# Minibinder variants against tubulin-specific chaperone A

The target is tubulin-specific chaperone A.

Target sequence: MPPPTPLKIKTSSVARLIKDELTYHKEIVAQKAVVERMEAENAEFYELKAQKKVLADTEQMIPELHLRLEQAVEALEMELEVIDEDSEEKQAAITAVEEAKKVYEGKATSVGNSLFTDVS

Starting binder sequence: GEKRGYILVTLIEYPNPDNPDDPDDLMLRRVTVMLTFQDGLLIVTVYGFKNRKIEITLSEDEGYFGFESPEALFERIFKDKLKEEVIRLAQ

A model of the two together, with the target as the first chain:
Amino acid sequence: MPPPTPLKIKTSSVARLIKDELTYHKEIVAQKAVVERMEAENAEFYELKAQKKVLADTEQMIPELHLRLEQAVEALEMELEVIDEDSEEKQAAITAVEEAKKVYEGKATSVGNSLFTDVS
Amino acid sequence: GEKRGYILVTLIEYPNPDNPDDPDDLMLRRVTVMLTFQDGLLIVTVYGFKNRKIEITLSEDEGYFGFESPEALFERIFKDKLKEEVIRLAQ
Repeated sequence: MPPPTPLKIKTSSVARLIKDELTYHKEIVAQKAVVERMEAENAEFYELKAQKKVLADTEQMIPELHLRLEQAVEALEMELEVIDEDSEEKQAAITAVEEAKKVYEGKATSVGNSLFTDVS
Repeated sequence: GEKRGYILVTLIEYPNPDNPDDPDDLMLRRVTVMLTFQDGLLIVTVYGFKNRKIEITLSEDEGYFGFESPEALFERIFKDKLKEEVIRLAQ
């Protein structure tokens, strides 16, 4: 099998980072539920304090992921600049850039009002 | 024996196992750590996703006494004893 091109590699990196942000949103929801359950059950003070810190540290990853996604997009755009020929790989890269910019610029296209911008 | 505790956060980076051909595709995780000194022991607790955690106990005479900061202490412990386990926990 031929090795993947630099364009395909960088496209995969952008796509992975978009998916990673979704994973963090799911984890934040789960961690909030844990904190709520611990509060309802009168969990021990130290255990609750630690779990609240875990939640806060997890939430702080969203802006860090946005920065990382922006950097990956810049690298992918540099690869795109040297390609004049149309290809499926070029179109996939353009689509990944567009989707990524919606995520870190907070301009996600709404379908049923599911917006990434509400999670930052 | 008095009890002293530090809660800190550290950032870890490790290669993305699903895209190994891109050296710039690094997984990035913030990891919450508690360091507890009590009764001549250092208890290190590392918190991961899905309510998972690692806990180890170290004697102070293992050379972890007299540190410049809790962050520097954890970096040393991470490098010496915990790196692979913490990366697994963060996944």

All structures and binding effects described here are predicted by computation, not measured in a laboratory.

## Round 1: Leu28Gln

Predicted binding to the target after the binder mutation Leu28Gln is sharply reduced. Leu28, on the binder's second strand, rests against target Met61 and hydrogen-bonds through its backbone to target Tyr24. The variant has no reliable modelled pose, so the cause must be inferred: the starting interface may depend on a nonpolar partner for that methionine. The starting sequence remains the working design.

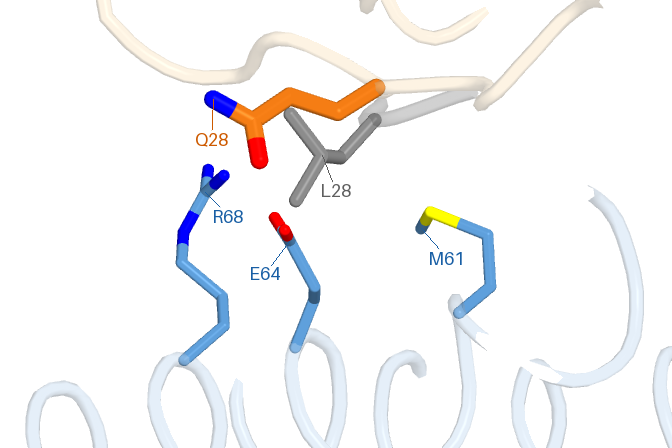
Leu28Gln laid onto the earlier pose, with the old side chain in gray, the new one in orange, and target Met61, Glu64 and Arg68 in blue. The close-ups each come from a single predicted structure, whose polar contacts are dashed; the text counts only contacts that most of the models share.

## Round 2: Gly5Val and Leu28Gln

The binding prediction for Gly5Val with Leu28Gln is a large loss. Gly5, on the binder's first strand, has no lasting target contact, and the variant cannot be placed with confidence. Adding a valine side chain there does not offset the replacement of Leu28, and the pair is dropped.

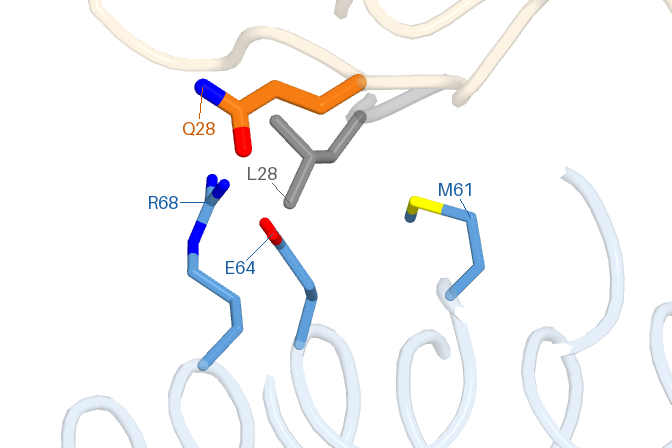
Leu28Gln overlaid on the earlier pose, near target Met61, Glu64 and Arg68.

## Round 3: Val31Leu

Here Val31Leu is examined, and predicted binding is greatly diminished. Val31 lies on the binder's second strand without consistently touching the target, and the leucine variant has no dependable pose. The contacts do not explain the loss. The working design is unchanged.

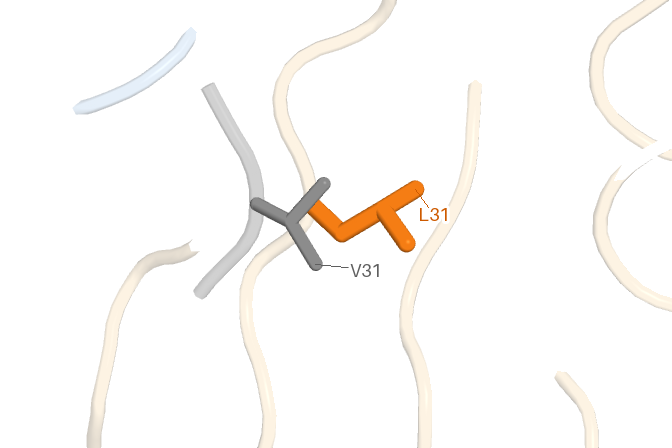
Val31Leu, with no target residue close enough to draw.

## Round 4: Arg30Tyr

The modelled interaction between the target and the Arg30Tyr variant suffers badly. On the binder's second strand, Arg30 lies against target Asp57, Gln60 and Met61, hydrogen-bonds to that glutamine and forms a salt bridge with target Glu64. The variant's pose is uncertain, but a rigid, neutral ring probably suits this acidic patch less than a flexible, positive side chain. Arg30 stays.

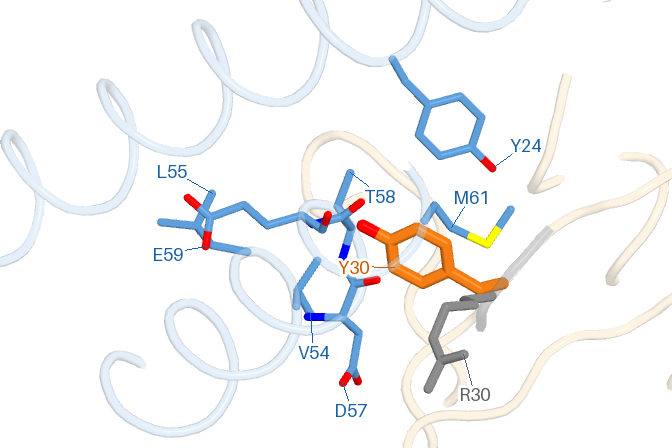
Arg30Tyr laid onto the earlier pose, among target residues including Tyr24, Asp57 and Met61.

## Round 5: Leu28Glu and Asn51Ala

Predicted binding after Leu28Glu and Asn51Ala is much weaker, and neither is kept. The binder's loop residue Asn51 only grazes target Gln51, whereas Leu28 sits against target Met61. A carboxylate would be a poor partner for methionine, though with two mutations and no trustworthy pose the cause remains open.

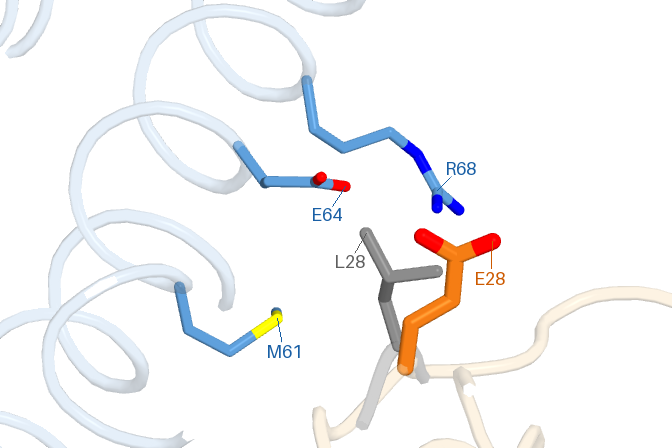
Leu28Glu overlaid on the earlier pose, beside target Met61, Glu64 and Arg68.

## Round 6: Asp22Ile and Lys50Ile

The computed result for Asp22Ile with Lys50Ile is a loss of binding. Both sit in binder loops. Asp22 touches target Ile9, forms a salt bridge with target Lys10 and hydrogen-bonds to target Ser13, while the Lys50 backbone bonds to target Glu27. Isoleucine cannot supply aspartate's polar interactions, which may contribute, but no clear pose emerges. Both mutations are dropped.

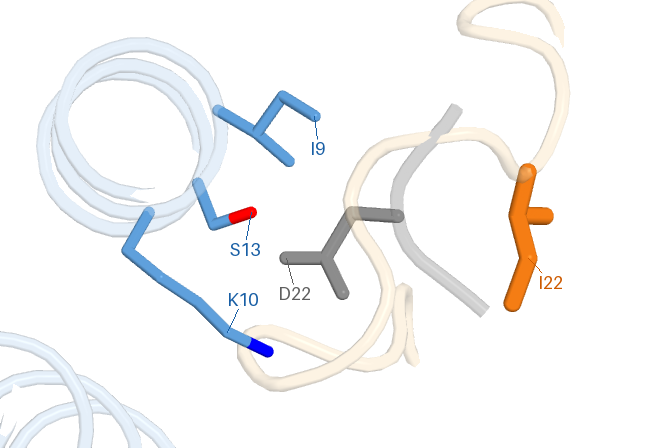
Asp22Ile laid onto the earlier pose, with target Ile9, Lys10 and Ser13.

## Round 7: Met27Glu, Leu28Gln and Phe78Lys

Here Met27Glu, Leu28Gln and Phe78Lys are examined together, and predicted binding falls steeply. Binder Met27 and Leu28 lean on target Arg16 and Met61 respectively, while Phe78, in the binder's helix, has no stable target contact. All three trade a hydrophobic side chain for a polar one. The pose is unresolved and their effects cannot be separated, although Leu28Gln alone already harms this design. None is kept.

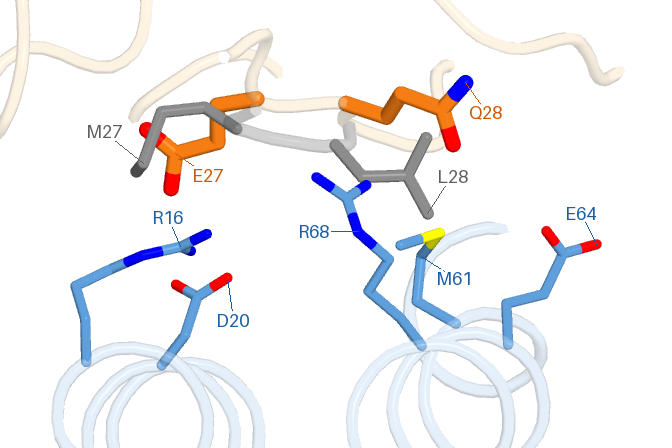
Leu28Gln and Met27Glu overlaid on the earlier pose, with target Arg16, Asp20, Met61, Glu64 and Arg68.

## Round 8: Asp22Asn and Leu28Glu

With Asp22Asn and Leu28Glu, the modelled interaction suffers heavily. Asparagine removes the charge that pairs with target Lys10, and glutamate replaces the nonpolar partner of target Met61. Either could matter, but the variant cannot be positioned reliably. The working design stands.

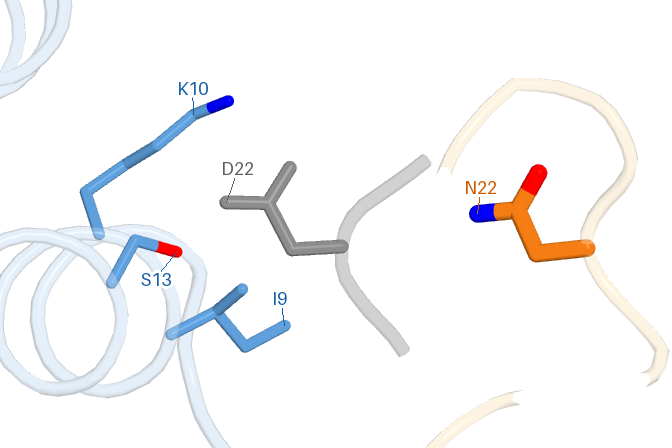
Asp22Asn laid onto the earlier pose, near target Ile9, Lys10 and Ser13.

## Round 9: Arg29Met and Phe49Val

Predicted binding after Arg29Met and Phe49Val is strongly reduced. Arg29 and Phe49, on the binder's second and third strands, both contact target Tyr24. Arg29 also forms a salt bridge with target Asp20, and Phe49 meets target Glu27. Losing the charge pair is a plausible cost, though the mutations come together and give no settled pose. Both are discarded.

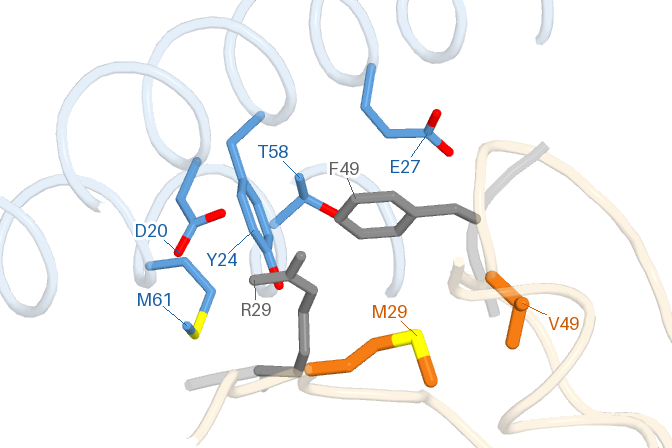
Arg29Met and Phe49Val, with target residues including Asp20, Tyr24 and Glu27.

## Round 10: Gly5Val, Phe49Pro and Gly66Lys

The binding prediction for Gly5Val, Phe49Pro and Gly66Lys is a large gain. Binder Val5 now nestles against target Tyr46, offering the ring a nonpolar surface that glycine lacks. Pro49 gives up phenylalanine's contact with target Tyr24 and only brushes target Glu27. Binder loop position 66 has no regular target contact before or after, and elsewhere binder Val9 gains packing against target Lys53.

The new packing may help, but no mutation is isolated. All three enter the working design.

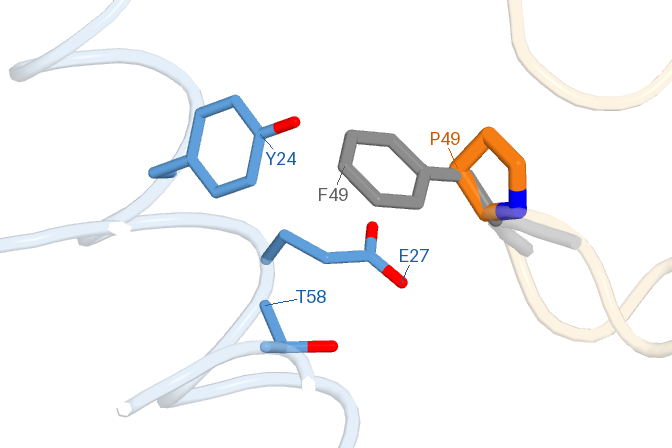
Phe49Pro, with target Tyr24, Glu27 and Thr58.

## Round 11: Leu28Lys, Met34Trp and Asn51Met

Here Leu28Lys, Met34Trp and Asn51Met are examined, and computed binding is severely diminished. In the working design, Leu28 now lies against target Met61, Glu64 and Arg68. Met34, on the same strand, skims target Tyr46 and Ala50, and binder Asn51 makes only marginal contacts. Lysine might repel target Arg68, or tryptophan might crowd the interface, but there is no firm pose to check. None is retained.

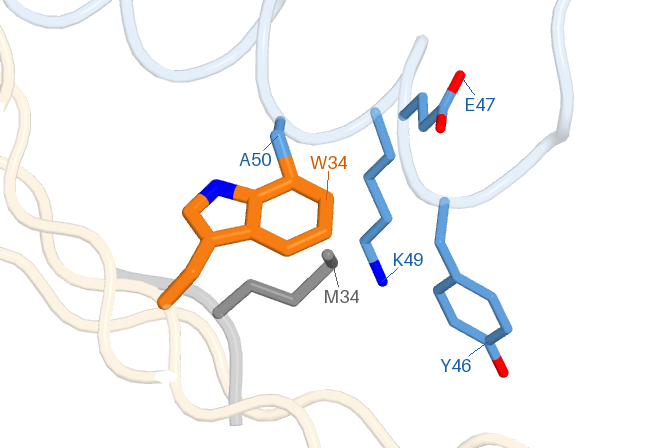
Met34Trp, with target Tyr46, Glu47, Lys49 and Ala50.

## Round 12: Glu2Ile, Gln38Leu and Tyr47Phe

With Glu2Ile, Gln38Leu and Tyr47Phe, the predicted interaction suffers. Binder positions 2, in a loop, and 38, on the second strand, make no persistent target contact in either form. On the third strand, Phe47 lacks tyrosine's hydroxyl but keeps its packing against target Ala50 and Val54. The contacts leave the decline unexplained, and the set is dropped.

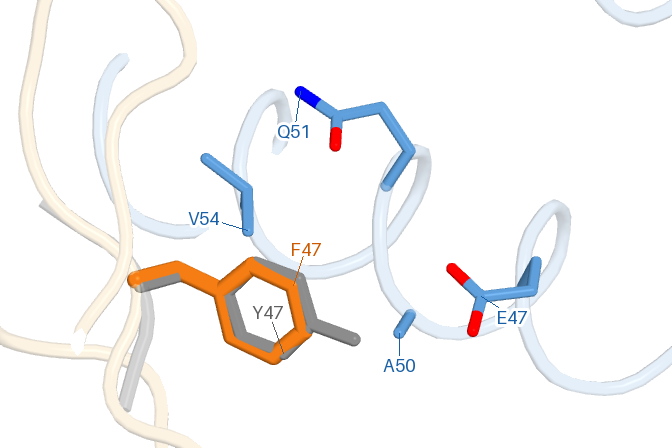
Tyr47Phe, with target Glu47, Ala50, Gln51 and Val54.

## Round 13: Leu8Val, Arg30Val and Asn51Glu

Expected binding after Leu8Val, Arg30Val and Asn51Glu is far weaker, so the working design stands. Binder Leu8, on the first strand, and Asn51 touch the target only lightly, whereas Arg30 spans target Asp57, Gln60 and Met61. Valine lacks arginine's reach and cannot replace its hydrogen bond to that glutamine. This is a likely contributor, although the mutations are combined and the pose is uncertain.

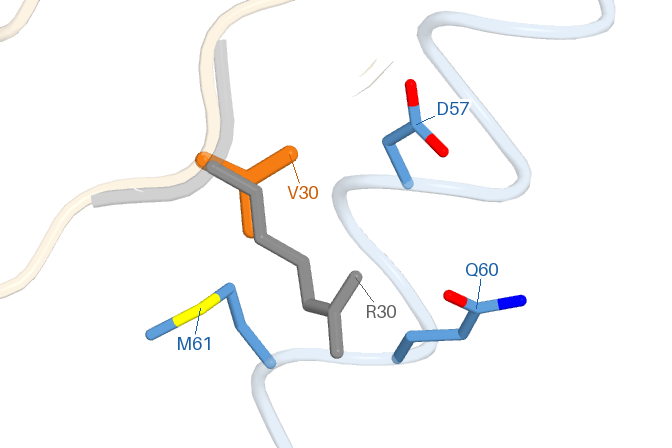
Arg30Val laid onto the earlier pose, with target Asp57, Gln60 and Met61.

## Round 14: Val9Ser and Leu28Gln

The binding prediction for Val9Ser with Leu28Gln is a gain, and both are carried forward. On the binder's first strand, Val9 only rests against target Lys53 and Asp57, while Ser9 hydrogen-bonds to both. A hydroxyl can donate and accept, which should suit this oppositely charged pair. Binder Gln28 keeps only glancing contacts with target Tyr24, Met61 and Arg68.

Elsewhere, binder Pro17 meets target Arg16, and binder Asp18 gains a salt bridge to that arginine and contact with target Ser12. Binder Glu13 loses its salt bridge to target Arg68, Asn19 its hydrogen bond to target Ser13, and Asp22 its packing against target Ile9.

Leu28Gln is harmful in round 1, so the altered interface may rely less on leucine. Whether glutamine helps or is merely tolerated is unknown.

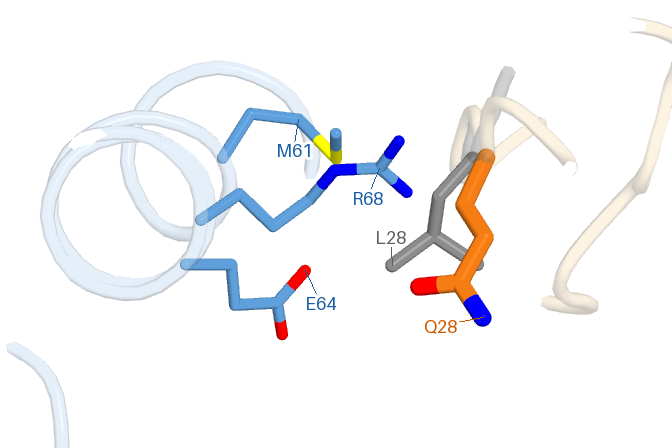
Leu28Gln, with target Met61, Glu64 and Arg68.

## Round 15: Arg29Ser and Arg30Glu

Here Arg29Ser and Arg30Glu are examined, and predicted binding drops sharply. Binder Ser29 loses arginine's contact with target Tyr24 and its salt bridge, which in the working design goes to target Glu27. Binder Glu30 loses the bridge to target Glu64 and sits against the like-charged target Asp57.

Binder Pro17 and Asp18 also lose their new contacts, while Lys50 and Asn51 gain ones with target Glu27 and Val34 respectively. The acidic surface appears to favor positive partners, and both arginines stay.

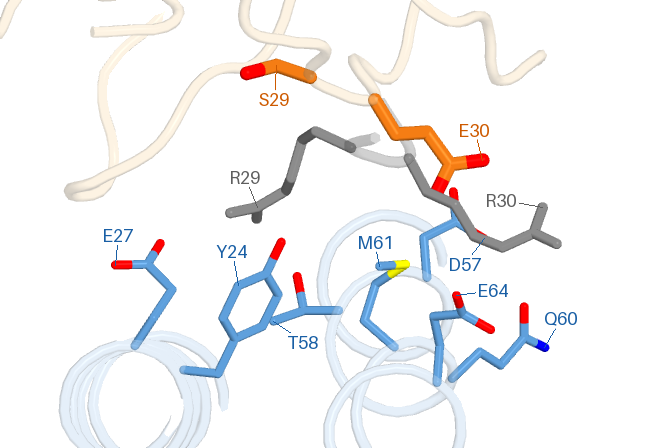
Arg30Glu and Arg29Ser, with target residues including Tyr24, Glu27, Asp57 and Glu64.

## Round 16: Val31Leu

The modelled interaction between the target and the Val31Leu variant benefits, and Leu31 joins the working design. Both side chains only graze target Asp57, but other binder residues gain contacts. Asn16 hydrogen-bonds to target Ser13, Arg30 settles against target Asp57, and Thr32 bonds to the backbone of target Val54.

Leucine may act indirectly by adjusting how the strand sits. The same mutation causes a large predicted loss in round 3, so its effect depends on the surrounding sequence.

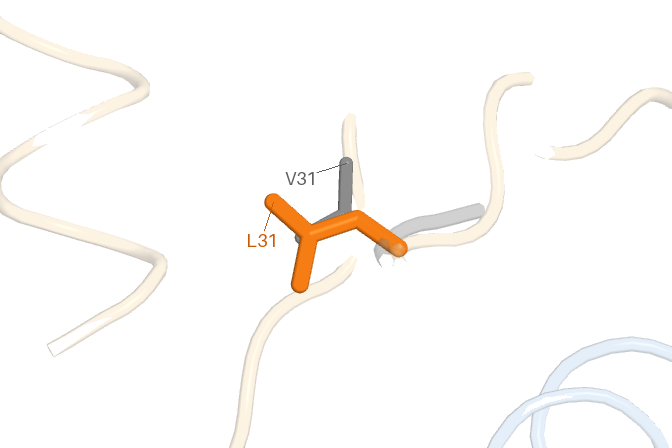
Val31Leu, with no target residue near enough to be shown.

## Round 17: Ile7Asn, Leu11Asn and Met34Phe

Predicted binding after Ile7Asn, Leu11Asn and Met34Phe is greatly reduced. On the binder's first strand, Ile7 covers target Lys49, Ala50 and Lys53, but Asn7 reaches only the last. Asn11 loses leucine's faint contact with target Glu64, while Phe34 presses against target Ala50 and Lys53.

The binder shifts, losing the Lys3 contact with target Tyr46 and the hydrogen bonds from Ser9 and Asn16 to target Lys53 and Ser13 respectively. Reduced nonpolar surface on the first strand and added bulk on the second may both contribute. None of the three is kept.

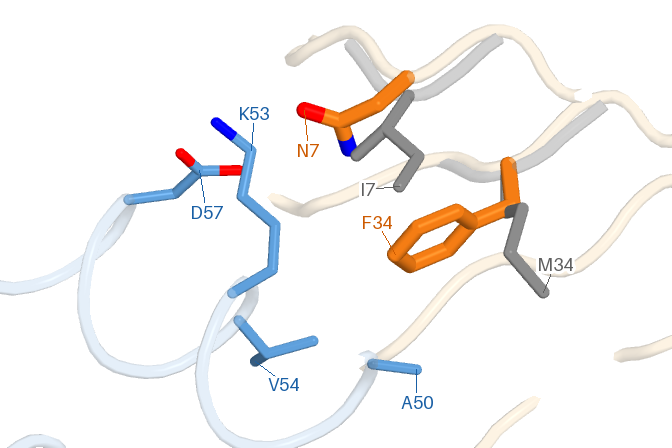
Ile7Asn and Met34Phe, with the old binder laid onto the new pose beside target Ala50, Lys53, Val54 and Asp57.

## The best design

The working design from round 16 ranks highest: GEKRVYILSTLIEYPNPDNPDDPDDLMQRRLTVMLTFQDGLLIVTVYGPKNRKIEITLSEDEGYFKFESPEALFERIFKDKLKEEVIRLAQ

It differs from the start by Gly5Val, Val9Ser, Leu28Gln, Val31Leu, Phe49Pro and Gly66Lys. It is predicted to bind far better, and its interface is modelled with confidence.

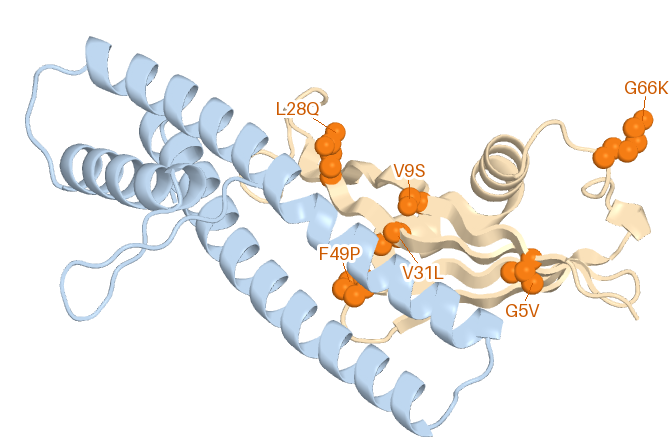
The final complex, with the target in pale blue, the binder in pale orange and side chains that differ from the start as orange spheres.

## What this target wants from a binder

The predictions favor strands laid against the target's helices, with long, positive side chains facing its acidic residues. Binder Arg29 meets target Tyr24 and Glu27, while Arg30 covers target Asp57, Gln60 and Met61 and pairs with target Glu64.

The favored designs also offer nonpolar surface: binder Val5 against target Tyr46, Ile7 across target Lys49, Ala50 and Lys53, and Tyr47 on target Ala50 and Val54. Small hydroxyl side chains at binder positions 9 and 32 bond to target Asp57. Aspartates at binder loop positions 18 and 25 pair with target Arg16 and Arg68 respectively. Most of these preferences rest on modelled contacts and combined mutations.

The predictions disfavor replacing binder Arg30, as well as combinations that remove Arg29, put a charge at position 28, or bring an aromatic ring to position 34. Binder Gln28 and Leu31 are each harmful in the starting sequence yet present in the best design, so they should not be transferred to another binder without being reassessed.